Nanobody design against an aldo/keto reductase from Methanobacteriaceae

Target aldo/keto reductase: MKKLGFGLMRLPLFDEGDYSSVNQDLVNQMVDLFMDNGFNYFDTGYVYLGGNSEKSFRKAVVERYSRDSYVIADKLPLFDFEDVGQMQVIFDKQLERCGVDYFDYYLLHNVSTMNSANFIKLIPLNLLGI

Starting nanobody (residues are numbered sequentially along each chain): QVQLVESGGGLVQPGGSLRLSCVASGFTDGIYLTNWFRQAPGKEREFVAGVLEFEDVTYYADSVKGRFTVSRDDAKNTVYLQMNSLKPEDTGVYYCKRDGLGSLGSLWGQGTQVTVSS

This is the structural model for those sequences.
């Protein structure tokens, strides 16, 4: 049986040309319906909706539900990073923007062979909420 | 046609300043990471500083923190590297690399020479 997740890549907007125009009241209602039906898995990304996806997650879930009631998956943007410090800066900003101390899952996308040492340094990140 | 061109290199005395430019043209619209690298003769190319062209998130190698600053001018599609308090060990060919999110592709510039010598 497959688990249903709530993806925040596409959210209701008041103005389809303005990614900052997220209809937060409607997002909150969609989250409440989702949680009321016994689901708890959320997925967001750093660049989704120009950064407003992660902000909307914070408002709808983190600010309204206890931390143990939901599961959050986030992801590193798919770039050919050559310095682990850049990855760490992005990760830290995602924690702050989402308003969480950890992600339950953190997806590390394709890393070029040239970046494999940097990828190994990133593996201790809080993939399982430690 | 896609181009990435560095400029602003030169000969400067220790303690001096230079501003490098990295001008991008012909790229597909998207989200880009622009990094500066340098390579001294006989050494491997090393990361210097960079900016994610999304919320202008910057990062600097330890050897340049506090001396170098990355900035952008979106209207000119240009990334700058302001280099202050230059040292002889900053000497090298400086390259910019612009890397696109996902499958947008990437490109290296040809490089610009920076020489810090008394």
């Amino acid at each position: 049986m497959k688990k249903l997740g709530f993806g925040l890549m596409r959210l209701p907007l008041f103005d389809e040309g303005d990614y900052s125009s997220v209809n937060q009241d409607l997002v909150n209602q969609m989250v409440d319906l989702f949680m009321d039906n016994g689901f708890n898995y959320f997925d967001t990304g750093y660049v989704y909706l120009g950064g407003n996806s992660e902000k909307s997650f914070r408002k709808a879930v983190v600010e309204r539900y206890s931390r143990d009631s939901y599961v959050i998956a986030d992801k590193l943007p798919l770039f050919d990073f050559e310095d682990v410090g850049q990855m760490q800066v992005i990760f830290d900003k995602q924690l702050e923007r989402c308003g969480v101390d950890y992600f339950d899952y953190y997806l590390l996308h394709n890393v070029s062979t040239m970046n494999s040492a940097n990828f190994i340094k990133l593996i201790p990140l809080n993939l399982l909420g430690i | 046609q896609v181009q990435l061109v560095e400029s602003g290199g030169g000969l400067v005395q220790p303690g001096g300043s230079l501003r490098l430019s990295c001008v991008a043209s012909g790229f597909t619209d998207g989200i880009y990471l622009t990094n500066w690298f340098r390579q001294a003769p006989g050494k491997e190319r090393e990361f210097v500083a960079g900016v994610l062209e999304f919320e202008d998130v910057t990062y600097y190698a330890d050897s340049v923190k506090g001396r170098f600053t990355v900035s952008r001018d979106d209207a000119k599609n240009t990334v700058y590297l302001q280099m202050n308090s230059l040292k002889p060990e900053d000497t090298g060919v400086y390259y910019c690399k612009r890397d696109g999110l996902g499958s947008l592709g990437s490109l290296w510039g040809q490089g610009t020479q920076v020489t810090v010598s008394s």

Nothing here was measured: every structure and every effect on binding is a computed prediction.

The first design pairs G50V and L52D in CDR2, and its predicted binding is far weaker than that of the starting nanobody. Originally, the binder's Gly50 grazes the target's Gln86, and Leu52 rests against the target's Tyr46 and Phe79. The variant has no reliable placement on the target. Burying a charge beside two aromatic rings is a plausible cost, as is crowding from the valine, but the two cannot be separated.

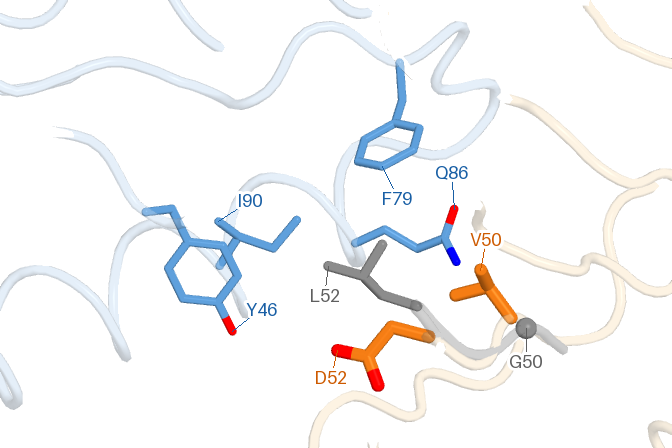
L52D and G50V, laid onto the earlier design's pose near target Tyr46, Phe79, Gln86 and Ile90, with old side chains gray, new ones orange and target residues blue. These views use one predicted model apiece and draw its polar contacts as dashes; some don't hold up in repeat predictions, and the text doesn't count them.

When E55Q in CDR2 and G100Y in CDR3 are introduced into the starting design, predicted binding declines sharply. Glu55 forms a salt bridge with the target's Arg97, which neutral glutamine cannot keep. Gly100 only brushes the target's Leu78 and Phe79, and a tyrosine there may not fit. The variant's position is uncertain, and either swap could be responsible.

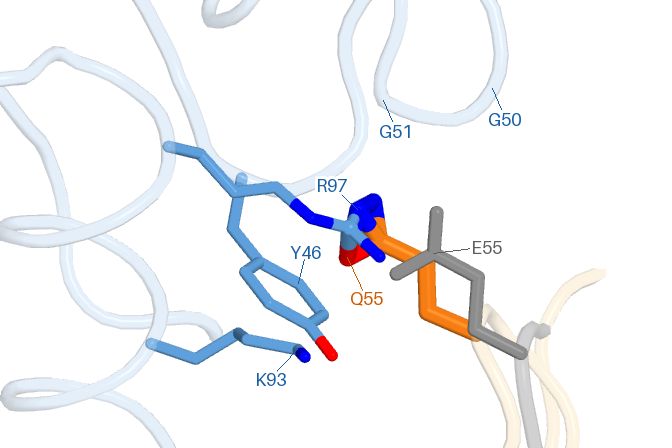
E55Q, with target Tyr46, Gly50, Lys93 and Arg97.

The F54D variant is predicted to bind the target worse. In CDR2, Phe54 lies across the target's Tyr46, Val47 and Gly50. Aspartate keeps only Tyr46, adding a hydrogen bond to it and a salt bridge to the target's Arg97. A few contacts appear elsewhere, but the binder's Gly102 loses its backbone hydrogen bond to the target's Leu78. The new polar contacts apparently do not repay what is lost.

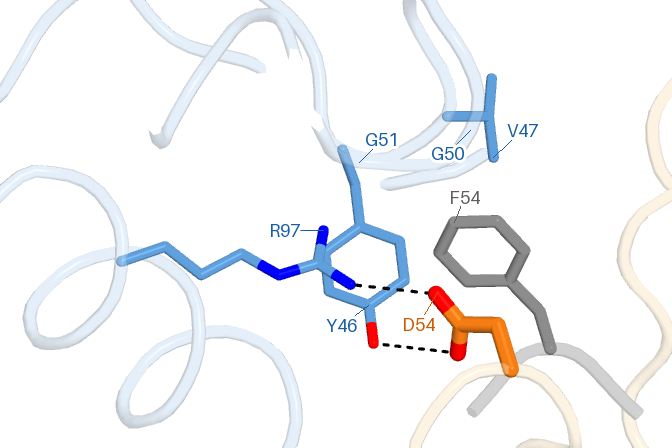
F54D, with target Tyr46, Val47, Gly50 and Arg97.

Once I31L is in CDR1, expected affinity is much lower. Ile31 touches the target's Val47, whereas the leucine variant cannot be placed with confidence. The two side chains are equally large and similarly hydrophobic, so shape may matter, but the contacts do not explain so large a drop.

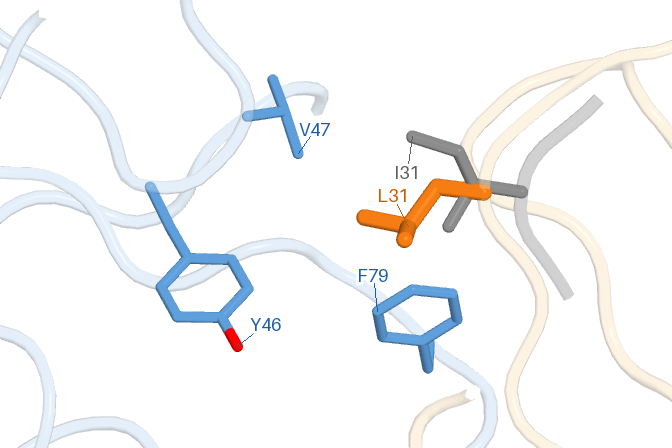
I31L, with target Tyr46, Val47 and Phe79.

For the design with L52W and D99Y, modelled binding is far weaker than that of the best design so far, still the starting one. Leu52 fits against the target's Tyr46 and Phe79, while Asp99 in CDR3 hydrogen-bonds to the backbone of the target's Asp80. No dependable pose emerges with the two large rings. Crowding or loss of that hydrogen bond could be the cause.

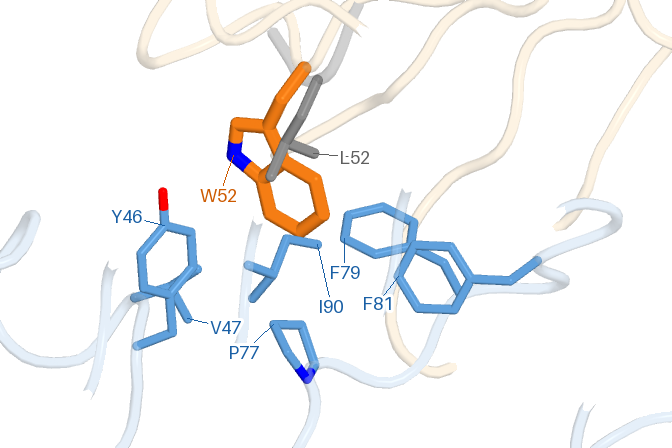
L52W, laid onto the earlier design's pose near target Tyr46, Val47, Phe79 and Ile90.

With F54W and Y59W introduced together in CDR2, predicted binding declines. Phe54 covers the target's Tyr46, Val47 and Gly50, and Tyr59 lies along its Asp83, Gly85, Gln86 and Val89. Both positions stay aromatic but grow, and the variant's placement becomes doubtful. Extra ring area brings no evident benefit, though neither tryptophan can be blamed individually.

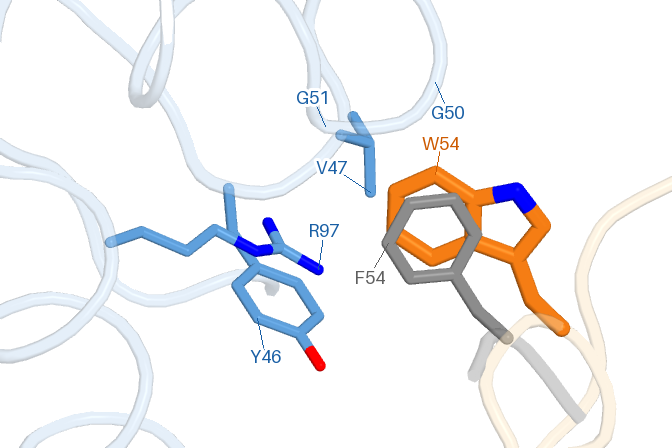
F54W, with target Tyr46, Val47, Gly50 and Arg97.

The E55D variant is predicted to bind the target better. Glu55 offers only the salt bridge to the target's Arg97. Aspartate, one carbon shorter, keeps that bridge and also lies against the target's Tyr46 and hydrogen-bonds to it. The shorter reach seems to put the carboxylate where it can serve both partners. This becomes the best design so far, and Asp55 is carried forward.

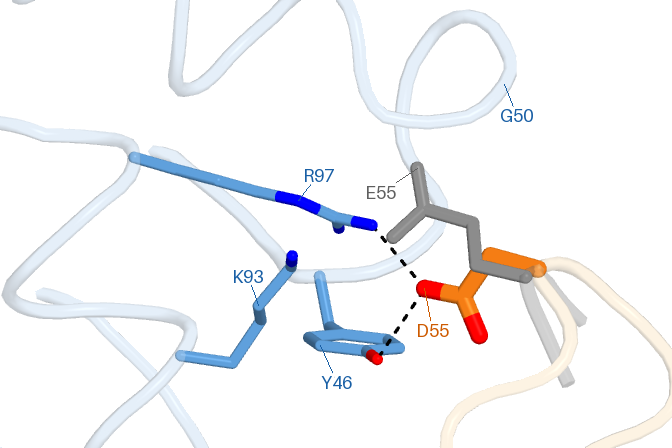
E55D, with target Tyr46, Lys93 and Arg97.

Once L33S and D55E are in the sequence, expected affinity is much lower. Leu33 in CDR1 sits against the target's Phe79, Phe81 and Gln86, and Asp55 links its Tyr46 and Arg97. The variant finds no convincing pose. Returning to glutamate undoes the previous gain, but the starting design docked with Glu55, so shrinking a hydrophobic contact to a small, polar serine probably adds to the loss.

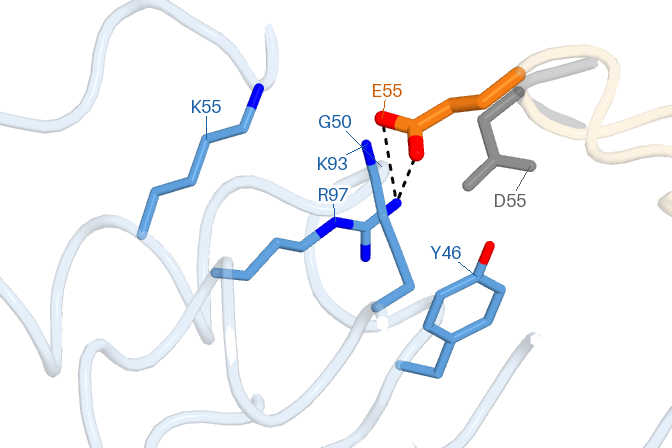
D55E, with target Tyr46, Lys93 and Arg97.

The design combining Y59K and L101M has far weaker predicted binding than the best design so far. Tyr59 rests on the target's Gly85, Gln86 and Val89, and Leu101 in CDR3 nestles among its Val47, Pro77, Leu78 and Phe79. Both replacements are long and flexible and may fill these sites less snugly, but with no trustworthy pose the cause stays open.

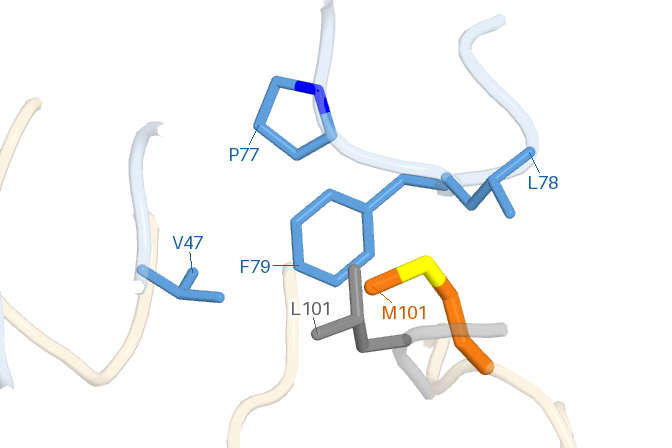
L101M, laid onto the earlier design's pose near target Val47, Pro77, Leu78 and Phe79.

When I31Y and V57L are introduced, predicted binding improves. Tyr31 keeps the contact that isoleucine made with the target's Val47. In CDR2, Val57 reaches only the target's Lys93, whereas the longer leucine also meets Val89 and Ile90 on the same helix. The binder's Leu52 gains Ile90 too, while Phe54 loses the target's Gly51. Wider hydrophobic coverage of the helix is a plausible reason, although neither swap is tested alone. Both are carried forward.

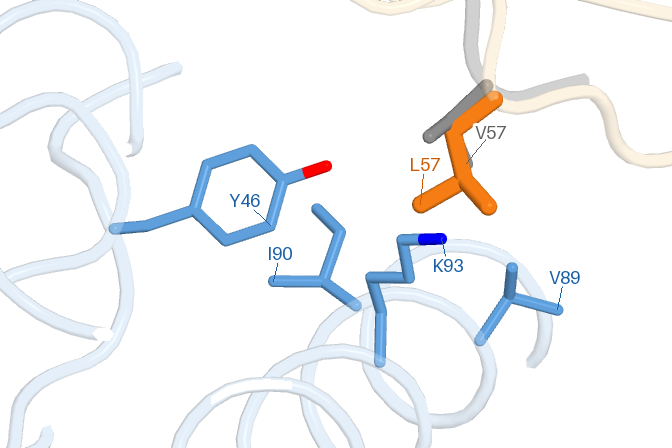
V57L, with target Val89, Ile90 and Lys93.

The F54Y variant is predicted to bind the target worse. Phe54 contacts the target's Tyr46, Val47 and Gly50, but tyrosine retains only Gly50. Its hydroxyl finds no hydrogen-bond partner on the target and may push the ring off this patch. Phenylalanine stays.

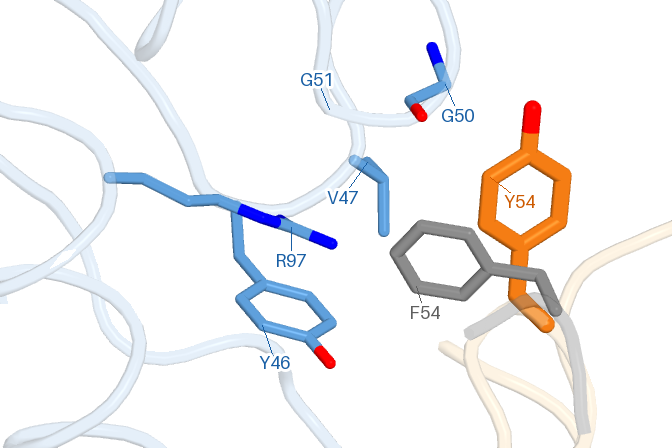
F54Y, with target Tyr46, Val47 and Gly50.

With L33W and Y59D in the sequence, expected affinity is higher. Tryptophan keeps Leu33's contacts with the target's Phe79 and Gln86, gives up Phe81, and extends to Val89 and Ile90, spanning loop and helix. Asp59 loses tyrosine's hydrogen bond to the target's Asp83 and its contact with Val89, but hydrogen-bonds to the backbone of Gln86. It also sits close to Asp83, a pairing of like charges that would normally be unfavorable.

The surrounding contacts shift as well. The binder's Tyr31 gains the target's Phe79, and its Asn35 and Phe47 gain Glu82. Meanwhile its Phe54 leaves Val47, Asp55 no longer rests against Tyr46, and Lys97 loses a salt bridge to Asp80. This comparison cannot divide the credit between the swaps, and both enter the best design so far.

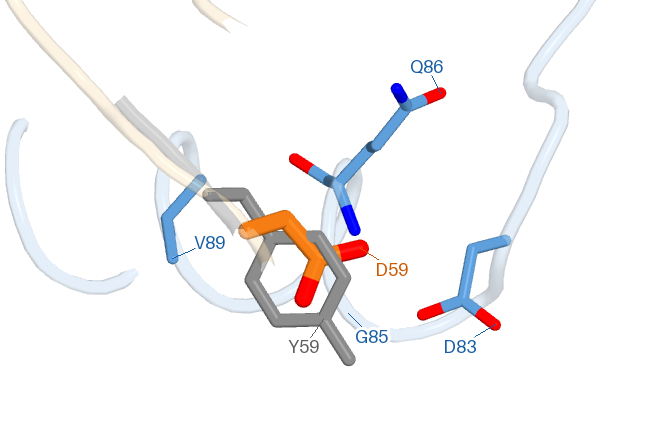
Y59D, with target Asp83, Gly85, Gln86 and Val89.

For the design with D59Y and G105S, modelled binding is weaker than that of the best design so far. Tyr59 replaces the charge repulsion at the target's Asp83 with a hydrogen bond, but forfeits the bond to the Gln86 backbone. Position 105 in CDR3 has no lasting target contact either way. The binder's Leu101 trades the target's Val111 for Val47, and Gly102 regains its backbone bond to Leu78. The lost Gln86 bond may matter, or serine may disturb the loop.

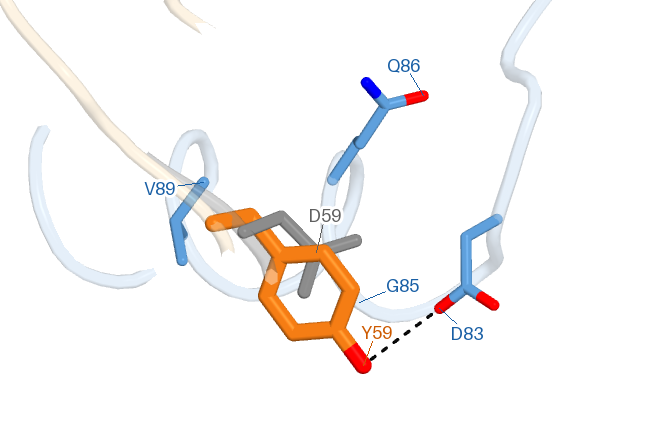
D59Y, with target Asp83, Gly85 and Gln86.

When D59Y is introduced with G100S, predicted binding declines. Tyr59 again bonds to the target's Asp83 instead of the Gln86 backbone, and Ser100 skims the target's Phe79 just as glycine did. The binder's Phe47 loses Asp83, and its Asp99 loses Glu82. The shared swap points toward a preference for Asp59, though both designs also replace a flexible CDR3 glycine.

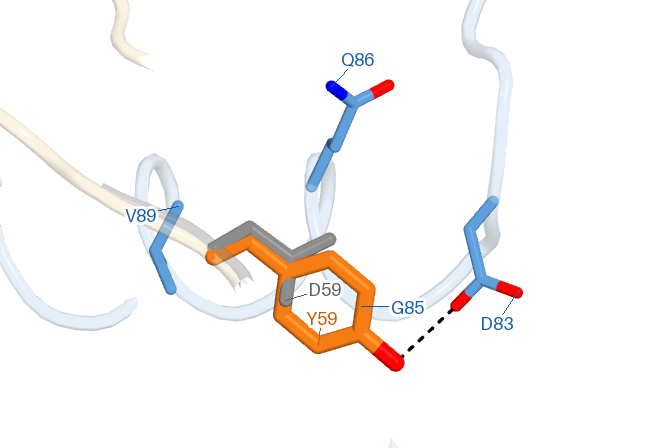
D59Y, with target Asp83, Gly85, Gln86 and Val89.

The D99S variant is predicted to bind the target worse. Asp99 now lies against the target's Glu82, another meeting of like charges, and serine replaces this with a hydrogen bond. The binder's Lys97 adds contact with Glu82 and Gly102 bonds to the Leu78 backbone, while Leu101 loses the target's Val111. These changes look mostly favorable and do not explain the decline. Aspartate may help shape CDR3.

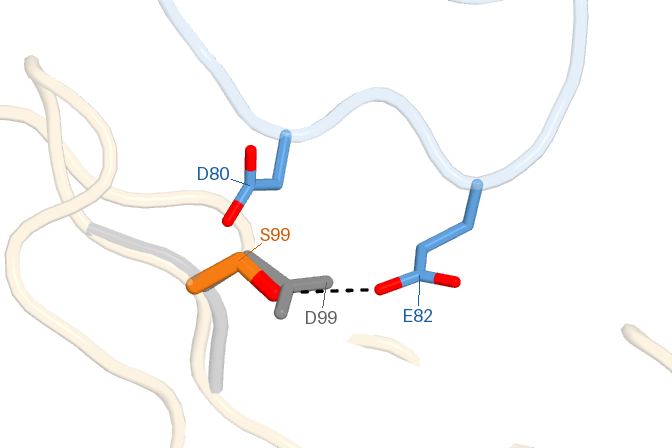
D99S, with target Asp80 and Glu82.

Once W33L is in the sequence, expected affinity is much lower. Leucine recovers the target's Phe81 but cannot reach Val89 or Ile90. The binder's Tyr31 loses Phe79, and its Asn35 and Phe47 lose Glu82. Some earlier contacts return, including the salt bridge from the binder's Lys97 to Asp80, without making up the difference. This single swap isolates Trp33 as a major contributor alongside Asp59, probably because its broad ring covers both loop and helix.

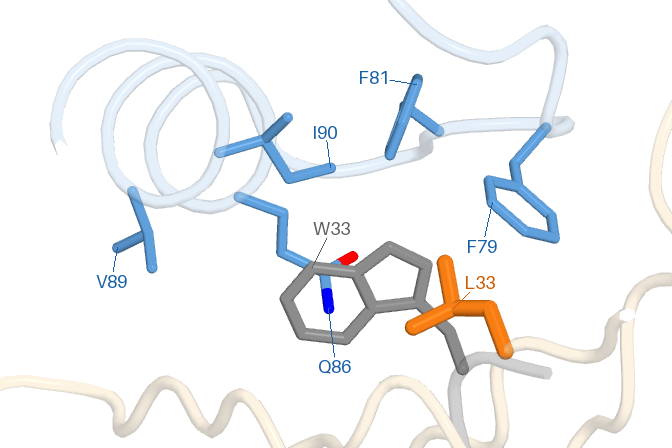
W33L, with target Phe79, Phe81, Gln86, Val89 and Ile90.

The design carrying F54L and D99S has weaker predicted binding than the best design so far. By now Phe54 makes no persistent target contact, and neither does leucine. Ser99 only grazes the target's Asp80 and Glu82, while the binder's Asp55 gains contact with Tyr46 and its Lys97 with Glu82. Since D99S is unfavorable alone, this says little about Leu54.

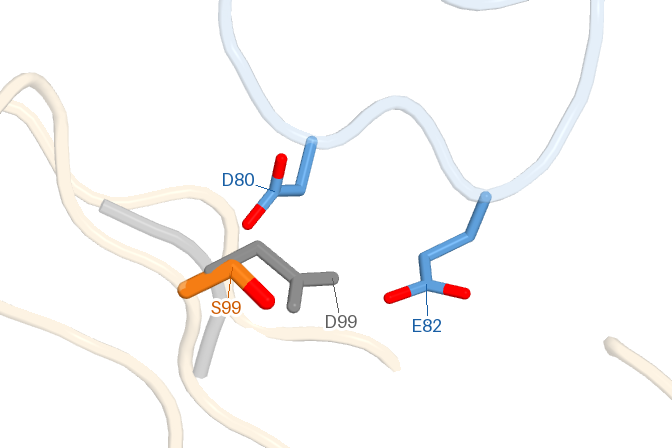
D99S, with target Asp80 and Glu82.

When D59Y and D99S are introduced together, predicted binding declines. Both close pairings of like charges disappear. Tyr59 hydrogen-bonds to the target's Asp83 but loses the Gln86 backbone bond, Ser99 makes only glancing contact with Phe79, Asp80 and Glu82, and the binder's Phe47 loses Asp83. D99S could account for the result alone, and removing both apparent repulsions brings no net gain.

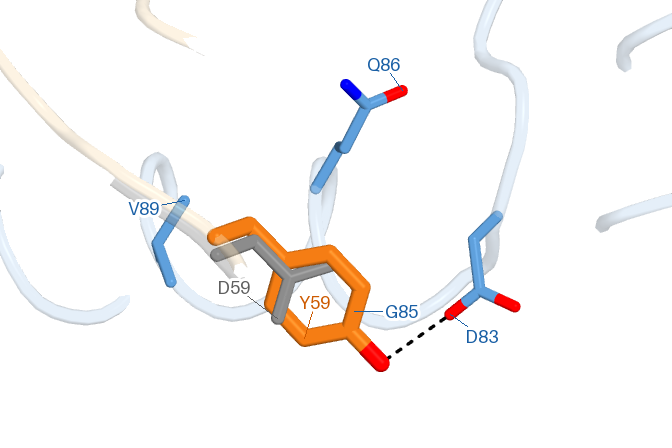
D59Y, with target Asp83, Gly85 and Gln86.

The best design overall carries I31Y, L33W, E55D, V57L and Y59D. It is predicted to bind far better than the starting nanobody, with a confidently modelled interface.

Final nanobody: QVQLVESGGGLVQPGGSLRLSCVASGFTDGYYWTNWFRQAPGKEREFVAGVLEFDDLTDYADSVKGRFTVSRDDAKNTVYLQMNSLKPEDTGVYYCKRDGLGSLGSLWGQGTQVTVSS

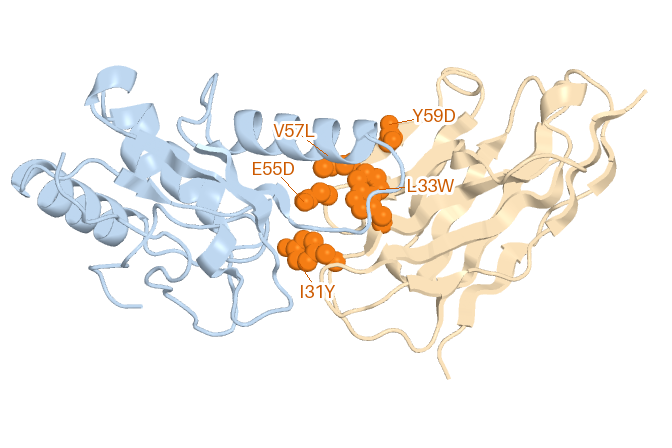
The final complex, with the target pale blue, the binder pale orange and the side chains that differ from the start as orange spheres.

For this target, the predictions favor broad hydrophobic coverage of its Phe79 loop and the helix bearing Val89 and Ile90. The binder's Trp33 spans both and has the clearest individual support. Around it, Tyr31 meets the target's Tyr46, Val47 and Phe79, Leu52 meets Tyr46, Phe79 and Ile90, Leu57 lies along the helix, and Leu101 covers Pro77, Leu78, Phe79 and Val111.

Among polar contacts, they favor a short acid at binder position 55, linking the target's Tyr46 and Arg97. Aspartate also appears preferable at 59, where it bonds to the Gln86 backbone, though it is never varied alone. The binder's Asn35 hydrogen-bonds to Gln86 and its Lys97 pairs with the target's Glu82, against which framework residues Phe37 and Phe47 also rest. Those four positions are untested.

The predictions argue against shrinking the binder's Trp33, placing leucine at 31, or replacing Phe54 with aspartate or tyrosine, although Phe54 ends without a steady contact. Designs with a charge or a bulky ring at 52 also fare poorly, with the caveat that each includes a second swap. Like charges near the target's Glu82 and Asp83 are not by themselves a reason to change a residue, since every design that removes Asp59 or Asp99 is predicted to bind worse.